# Side-chain changes in a nanobody designed against a MarR family regulator

The starting design is a nanobody (VHH) that lies along a helical stretch of its target, a MarR family transcriptional regulator from Actinomycetes. All structures and binding outcomes described here come from computation, and none has been measured experimentally.

Target sequence: MRIARLVRADSSAEIAPHLYSVLTQLEHQPRTATQLADRDRVSGPAMTRTINALQRLDYVSRSADPDDGRHVIVSLTPEGAKTLRRVKRNRDAWMASRLEKLSDQELTVLAEAARILHKIQEE

Starting nanobody: QVKLQQSGGGLVQPGGSLRLSCAASESNFSIDDLGWYRQAPGNQRELVATIDSDGNAYYADSVKGRFTISRDNAKNTVYLQMNNLEPGDTAVYYCNLEDFTTPSDYKEYWGQGTQVTVSS

Predicted complex (target, then binder):
Amino acid sequence: MRIARLVRADSSAEIAPHLYSVLTQLEHQPRTATQLADRDRVSGPAMTRTINALQRLDYVSRSADPDDGRHVIVSLTPEGAKTLRRVKRNRDAWMASRLEKLSDQELTVLAEAARILHKIQEE
Amino acid sequence: QVKLQQSGGGLVQPGGSLRLSCAASESNFSIDDLGWYRQAPGNQRELVATIDSDGNAYYADSVKGRFTISRDNAKNTVYLQMNNLEPGDTAVYYCNLEDFTTPSDYKEYWGQGTQVTVSS
């Protein structure tokens, strides 16, 4: 948690984490507001506020679900997709600049730590 | 330095089709992100379609189902197929390339623009 917090604070990312989480879920497919809320483990009203904020930024759009008109489908706009790609590349560049300063031994230890953390998250 | 050369465009009747092309020089096209913008007189430039290096395409609501963006990495060319054109599609269209090789200082390159006019 602390390392993830430091990375977000030191990167040139311009998007709050809860907005970013929704954009990443939409990167490859549209989703309903309910699906987004479930995946982020937040309430429906909280997700609605997040989607409203993203829509005001022109990063997402809403449409009616053709299979069930009561459901709202959320999709990335071109501006949202462009912004998401820029944020991801900025975080990668920030991380790469930090890693260049590490010794080979430190990089090996960090790689092992990352594998362990990834394993924990999968379970 | 990347140079973008556009072709296509012109005058078409409502319901007609046009295909825009944009060829890049001196680019690693396979990793770049590409887009098409348009600007009508008196309006701000609008992003209407973008395609990433994996081929995922995104469209503005106003053109969904009518426009298709595609890329040919072997030819360093991005295309915009515009079908069922409407008078509201009248604008100068610009292709765009995003270069992400410089950390925290992304650069954008622009084509020279091509006029599309939809008029009866």
């Amino acid at each position: 948690m602390r390392i993830a917090r430091l990375v977000r604070a030191d990167s040139s990312a311009e998007i709050a984490p809860h907005l970013y989480s929704v954009l990443t879920q939409l990167e490859h497919q549209p989703r309903t507001a309910t699906q987004l809320a479930d995946r982020d483990r937040v309430s429906g009203p909280a997700m609605t506020r997040t989607i409203n904020a993203l829509q005001r930024l022109d990063y997402v759009s809403r449409s009616a679900d053709p299979d069930d008109g009561r459901h709202v489908i959320v999709s990335l706009t071109p501006e949202g997709a462009k912004t998401l790609r820029r944020v991801k590349r900025n975080r990668d560049a920030w991380m790469a600049s930090r890693l260049e300063k590490l010794s080979d031994q430190e990089l090996t230890v960090l790689a092992e730590a990352a594998r362990i953390l990834h394993k924990i998250q999968e379970e | 330095q990347v140079k973008l050369q556009q072709s296509g465009g012109g005058l078409v009747q409502p319901g007609g089709s046009l295909r825009l092309s944009c060829a890049a020089s001196e680019s690693n096209f396979s990793i770049d992100d590409l887009g098409w913008y348009r600007q009508a007189p008196g309006n701000q430039r609008e992003l209407v379609a973008t395609i990433d290096s994996d081929g995922n395409a995104y469209y503005a609501d106003s053109v969904k189902g009518r426009f298709t963006i595609s890329r040919d990495n072997a030819k360093n060319t991005v295309y915009l197929q515009m079908n069922n054109l409407e008078p509201g599609d009248t604008a100068v269209y610009y292709c765009n390339l995003e270069d992400f090789t410089t950390p925290s200082d992304y650069k954008e390159y622009w084509g020279q623009g091509t006029q599309v006019t939809v008029s009866s």

Residues are numbered sequentially along each chain, not by an antibody numbering scheme.

The target's helical stretch presents Pro78 and Ala81, then the positively charged Lys82, Arg85, Arg86 and Arg89, and finally Ala93. In the nanobody's CDR1, Asp33 forms salt bridges with Arg85 and Arg89, and the backbone of Ile31 hydrogen-bonds to Arg89. In CDR2, Thr50 and Asp52 meet Arg85, while Tyr58 lies against Glu27, Leu76, Pro78 and Ala81. CDR3 brings Glu98 and Glu108 to Lys82, Phe100 to Arg86 and Arg89, and Pro103 to Ala93. From the framework, Tyr37, Leu47 and Asp61 reach Lys82, Pro78 and Ser61, respectively.

Each variant is compared with the parent sequence, meaning the best design up to that point.

## 1. Y58M

Y58M, in CDR2, is predicted to be damaging. The parent's Tyr58 hydrogen-bonds to the backbone of target Glu27 and rests against Leu76, Pro78 and Ala81. Methionine is hydrophobic but has neither a flat ring nor a hydroxyl. The variant cannot be placed reliably on the target, so the importance of those features is an inference.

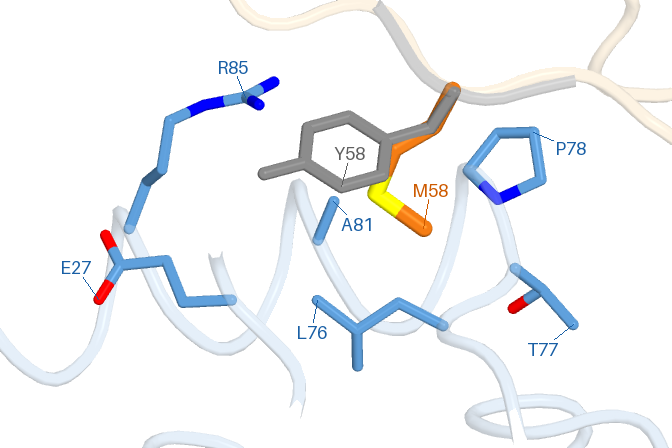
Y58M laid onto the earlier design's pose, with the old side chain gray, the new one orange, and target residues including Glu27, Leu76, Pro78 and Ala81 blue. In every panel, a dashed line is a polar contact in that particular model; only those that persist from model to model count as bonds in the text.

## 2. I31Y/T50E/Y58W/E98D

The combination I31Y/T50E/Y58W/E98D is predicted to be severely damaging. It enlarges CDR1 residue 31 beside target Arg89, puts a charge at CDR2 position 50 against Pro78, replaces the Tyr58 ring with a bulkier one, and shortens the CDR3 acid beside Lys82. No dependable binding geometry emerges, and the loss cannot be assigned to any one change.

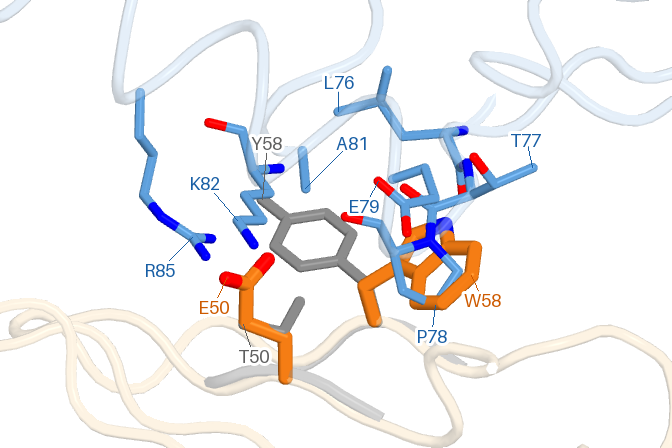
Y58W and T50E laid onto the earlier design's pose, near target Leu76, Pro78, Ala81 and Arg85.

## 3. P103V

In CDR3, P103V is predicted to be tolerated, with no clear gain or loss. Valine touches target Ala93 as proline does, suggesting that either small nonpolar side chain serves here. The nanobody's Ile31 loses its hydrogen bond to Arg89 and Phe100 leaves Arg86, at little apparent cost. The parent sequence keeps proline.

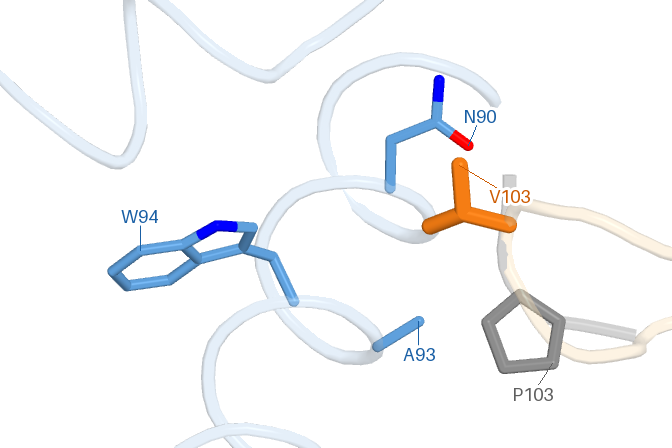
P103V beside target Asn90, Ala93 and Trp94.

## 4. E98D

Made alone, the CDR3 change E98D is predicted to be advantageous. Glu98 lies against target Lys82 without forming a salt bridge, whereas Asp98 forms one with Arg86. Elsewhere in CDR3, Asn96 gains a hydrogen bond to Lys82 and Glu108 gains a salt bridge to Arg86.

The charge is the same and the side chain is only one methylene shorter, so the benefit probably comes from better placement of the carboxylate among the target's basic residues. This variant becomes the parent sequence.

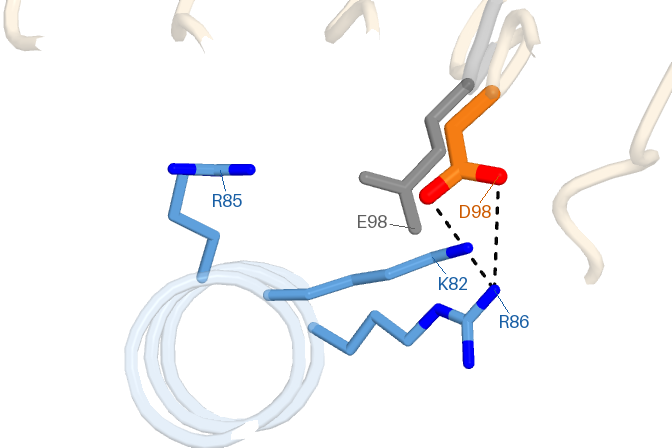
E98D with target Lys82, Arg85 and Arg86.

## 5. Y58A

A severely damaging effect is predicted for Y58A. Alanine's methyl group cannot reproduce the tyrosine's hydrogen bond to target Glu27 or its coverage of Leu76 and Ala81, and the modelled complex becomes uncertain. Since alanine is too small to introduce a clash, the result suggests that the tyrosine itself helps to anchor CDR2.

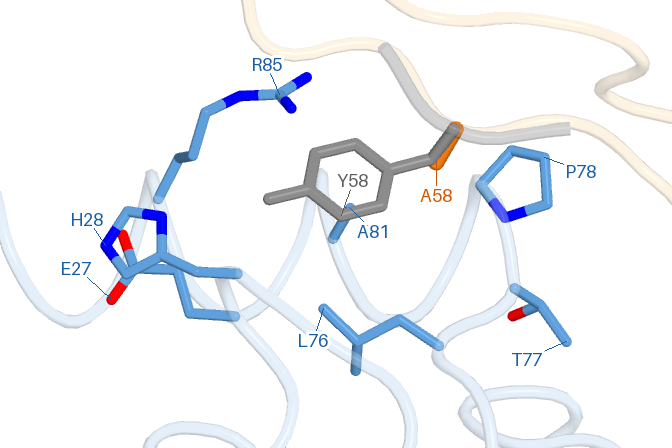
Y58A near target Glu27, Leu76, Pro78 and Ala81.

## 6. D52F

D52F, also in CDR2, is predicted to be advantageous. Asp52 touches target Arg85 but makes no salt bridge with it. Phe52 keeps that contact and extends across Ala81 and Lys82, while the nanobody's Tyr58 loses its packing against Glu27 but retains the hydrogen bond.

Lysine and arginine carry their charges on long hydrocarbon stems. Together with an alanine, these can form a nonpolar surface, which probably explains why a ring does better than an acid here. Phe52 joins Asp98 in the parent sequence.

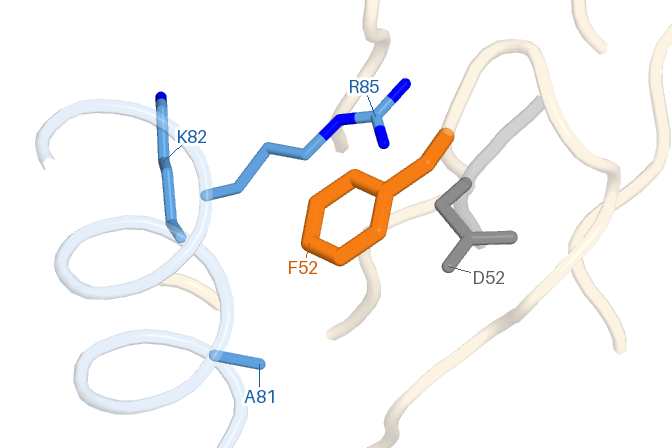
D52F with target Ala81, Lys82 and Arg85.

## 7. F52I/Y59I/F100L/D105L

Together, F52I/Y59I/F100L/D105L are predicted to be severely damaging. In the parent, Phe52 covers target Ala81, Lys82 and Arg85, and Phe100 in CDR3 lies against Arg86 and Arg89. The nanobody's Tyr59 only grazes Pro78, and Asp105 has no persistent partner on the target. Exchanging the two interface rings for branched aliphatic groups is a plausible cause, but the variant has no reliable placement and no change is isolated.

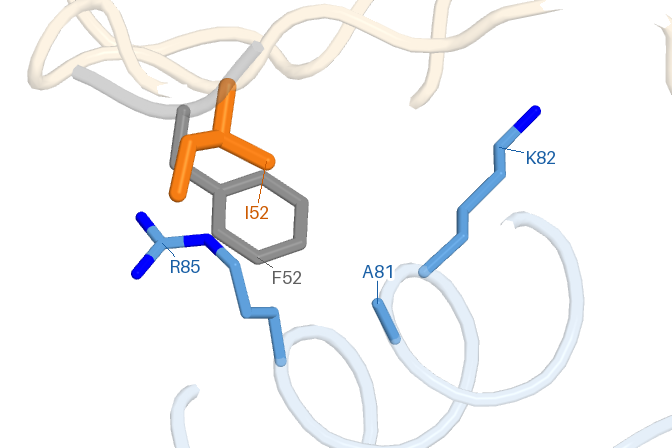
F52I near target Ala81, Lys82 and Arg85.

## 8. F52S

The single change F52S is predicted to be damaging. Serine still touches target Arg85 but no longer reaches Ala81 or Lys82. Its CDR2 neighbors Ser53 and Asp54 lose their hydrogen bond and salt bridge to Arg85, and Tyr106 in CDR3 loses a hydrogen bond to Arg86.

New interactions appear, from nanobody Thr50 to Arg85, Asn56 to His28 and Asp98 to Lys82, but they do not make up the difference. The phenylalanine may both cover the helix and help position nearby polar groups.

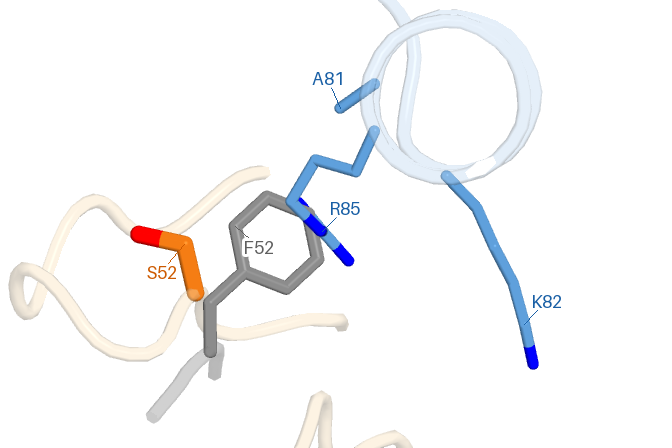
F52S with target Ala81, Lys82 and Arg85.

## 9. F52D/N56T/D98E/Y106F

For F52D/N56T/D98E/Y106F, the predicted effect is severely damaging. The nanobody shifts on the target. Asp52 only brushes His28 and Arg85, Glu98 lies against Lys82 in place of the salt bridge to Arg86, and Phe106 lacks the tyrosine's contacts with Arg86. Thr56 gains a hydrogen bond and packing with His28, but nanobody Ile31 releases Arg89, and Ser53 and Asp54 release Arg85.

Reversing both earlier gains probably accounts for much of the loss. The separate effects of N56T and Y106F cannot be read from this variant.

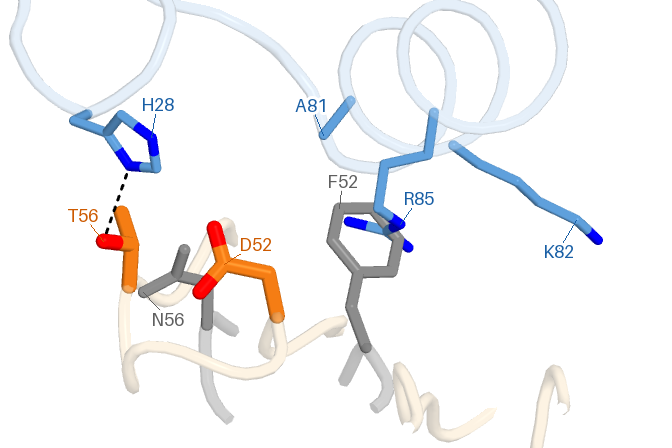
F52D and N56T near target His28, Ala81, Lys82 and Arg85.

## 10. I31T

The CDR1 change I31T is predicted to be tolerated, leaving the design about level with its parent. Residue 31 hydrogen-bonds to target Arg89 through its backbone, which threonine supplies as well as isoleucine does. The salt bridge from nanobody Glu108 to Lys82 disappears without an evident penalty. Ile31 stays in the parent sequence.

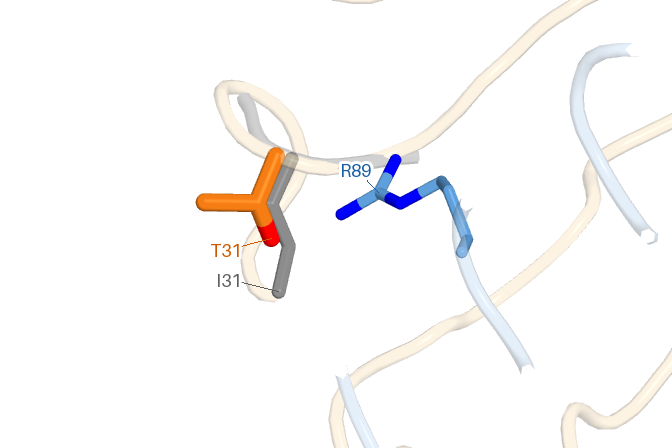
I31T beside target Arg89.

## 11. T50K

T50K is predicted to be severely damaging. Thr50 in CDR2 sits against target Pro78, with Arg85 nearby. Lysine brings a much longer side chain and a positive charge toward an already basic surface. Crowding or repulsion could be responsible, but the complex is modelled too uncertainly to tell which.

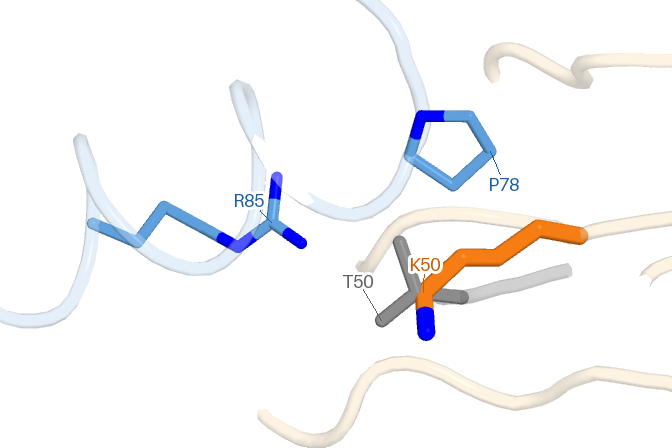
T50K near target Pro78 and Arg85.

## 12. D33Q

In CDR1, D33Q is predicted to be severely damaging. Asp33 lies against target Arg85 and pairs its charge with both Arg85 and Arg89. Glutamine can form hydrogen bonds, but it is longer and neutral. No trustworthy arrangement of the complex is found, consistent with these salt bridges being central to the interface.

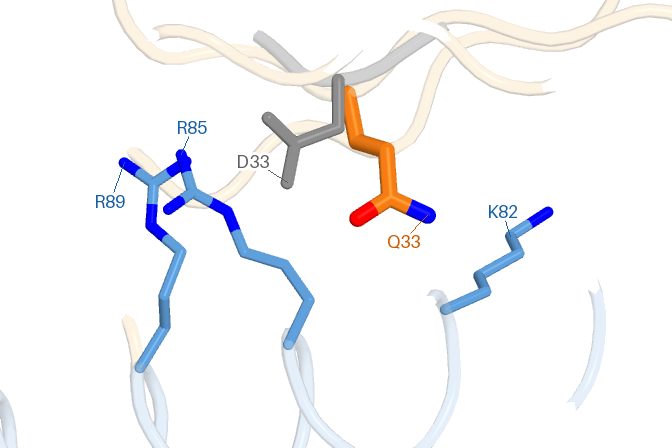
D33Q laid onto the earlier design's pose, near target Lys82, Arg85 and Arg89.

## 13. D99E/T102G/S104G/Y106F

The CDR3 changes D99E/T102G/S104G/Y106F are predicted to be advantageous as a group. Residue 99 makes no lasting contact before or after, and Gly102 comes just within reach of target Asn90. Where Ser104 skims Asn90 and Ala93, Gly104 forms a backbone hydrogen bond to Asn90. Phe106 gives up the tyrosine's hydrogen bond to Arg86 but lies against Arg86, Arg89 and Asn90. The nanobody's Phe100 and Pro103 also gain contact with Ala93, and Asp98 with Lys82.

Glycine permits backbone angles that other residues disfavor, which may let the loop settle closer to the helix. No single change can be credited, and Y106F also occurs in the much poorer variant 9. All four pass into the parent sequence.

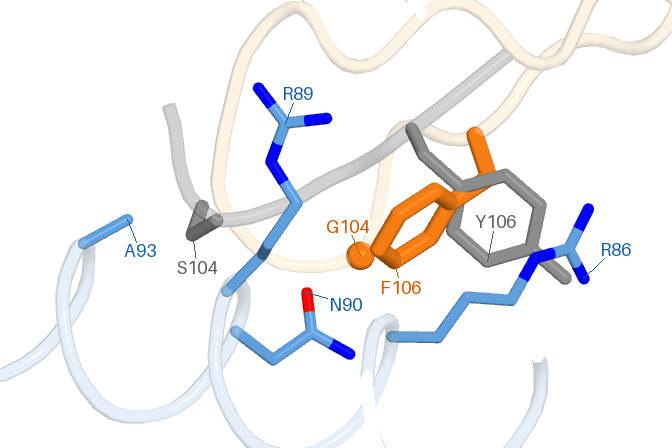
Y106F and S104G with target Arg86, Arg89, Asn90 and Ala93.

## 14. Y59P

Y59P is predicted to be tolerated, with essentially no net effect. Both tyrosine and proline make only glancing contact with target Pro78. This CDR2 position appears to lie at the margin of the interface, where even proline's backbone restriction matters little. The parent sequence is unchanged.

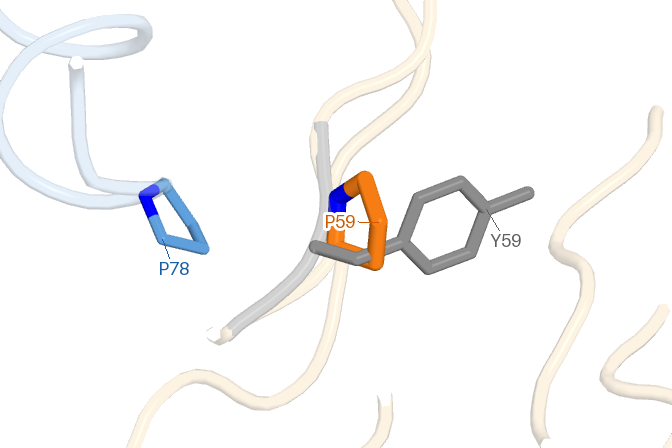
Y59P beside target Pro78.

## 15. Y58I

The prediction for Y58I is severely damaging. Isoleucine touches target Pro78 and Ala81 but loses Leu76 and the hydrogen bond to the Glu27 backbone. Framework Tyr37 gains a hydrogen bond and packing with target Glu79, and nanobody Asp98 exchanges packing against Lys82 for a salt bridge, yet neither compensates. Hydrophobicity alone seems insufficient at position 58, where reach and a hydrogen-bond donor probably matter.

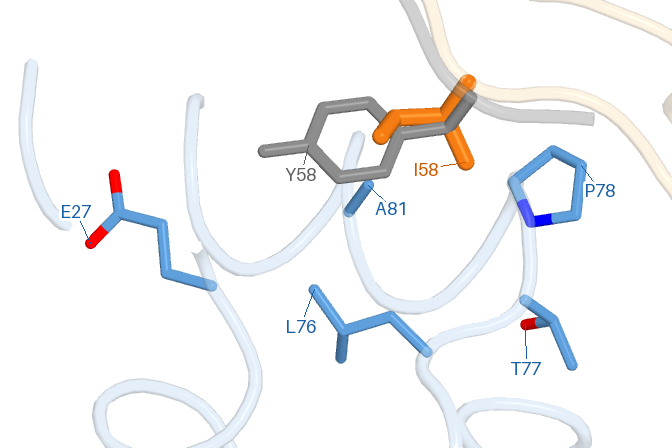
Y58I with target Glu27, Leu76, Pro78 and Ala81.

## 16. Y59W

Y59W is predicted to be tolerated, performing about as well as the parent. Despite its larger ring, tryptophan skims target Pro78 just as tyrosine does. Together with Y59P, this suggests that side-chain size here has little bearing on the interface. Tyr59 is retained.

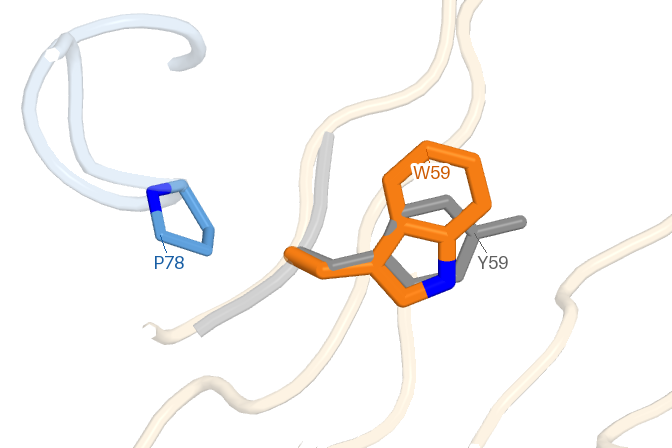
Y59W beside target Pro78.

## 17. Y58K

Y58K is predicted to be damaging. Lysine keeps the hydrogen bond to the backbone of target Glu27 and the contact with Ala81, but loses Leu76. In CDR3, Glu108 gains packing against Arg86, while Asp98 loses its packing against Lys82.

The long side chains of lysine and methionine cost less, against their respective parents, than the shorter alanine and isoleucine, so reach may count for something. None matches tyrosine, which combines reach with a broad ring and a hydrogen-bond donor.

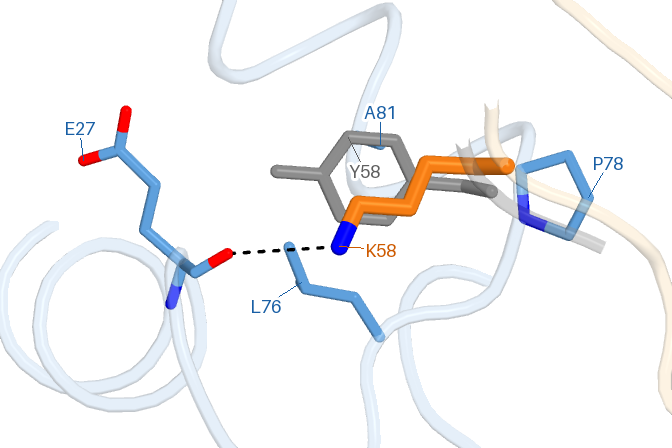
Y58K with target Glu27, Leu76, Pro78 and Ala81.

## The final design

The best design is variant 13, which carries D52F/E98D/D99E/T102G/S104G/Y106F relative to the start. It is predicted to be far better than the starting nanobody, and its interface is modelled with confidence.

Final nanobody: QVKLQQSGGGLVQPGGSLRLSCAASESNFSIDDLGWYRQAPGNQRELVATIFSDGNAYYADSVKGRFTISRDNAKNTVYLQMNNLEPGDTAVYYCNLDEFTGPGDFKEYWGQGTQVTVSS

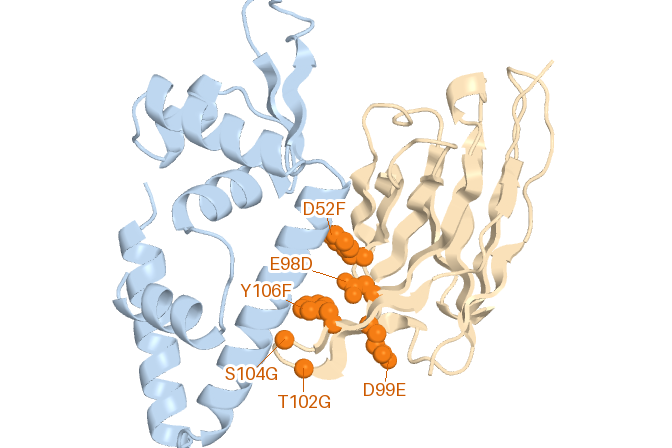
The whole final complex, with the target pale blue, the nanobody pale orange, and side chains that differ from the start as orange spheres.

## What this target wants from a binder

The predictions favor well-placed acids facing the target's basic residues. The nanobody's Asp33 pairs with Arg85 and Arg89, Asp54 with Arg85, Asp98 with Arg86, and Glu108 with Lys82 and Arg86. Length matters as well as charge, since aspartate outperforms glutamate at position 98.

They also favor aromatic rings against the target's nonpolar surfaces, including the stems of those basic side chains. The nanobody's Phe52 covers Ala81, Lys82 and Arg85, while Tyr58 covers Leu76 and Ala81 and bonds to the Glu27 backbone. In CDR3, Phe100 and Phe106 lie along the helix from Arg86 to Ala93, with glycines at 102 and 104, although the changes at 102, 104 and 106 are supported only as part of a group.

Nanobody positions 31, 59 and 103 accept the single substitutions tried, without improving. The predictions weigh against replacing Tyr58, shrinking Phe52 to a small polar residue, neutralizing Asp33, or putting a long, positively charged side chain in place of Thr50.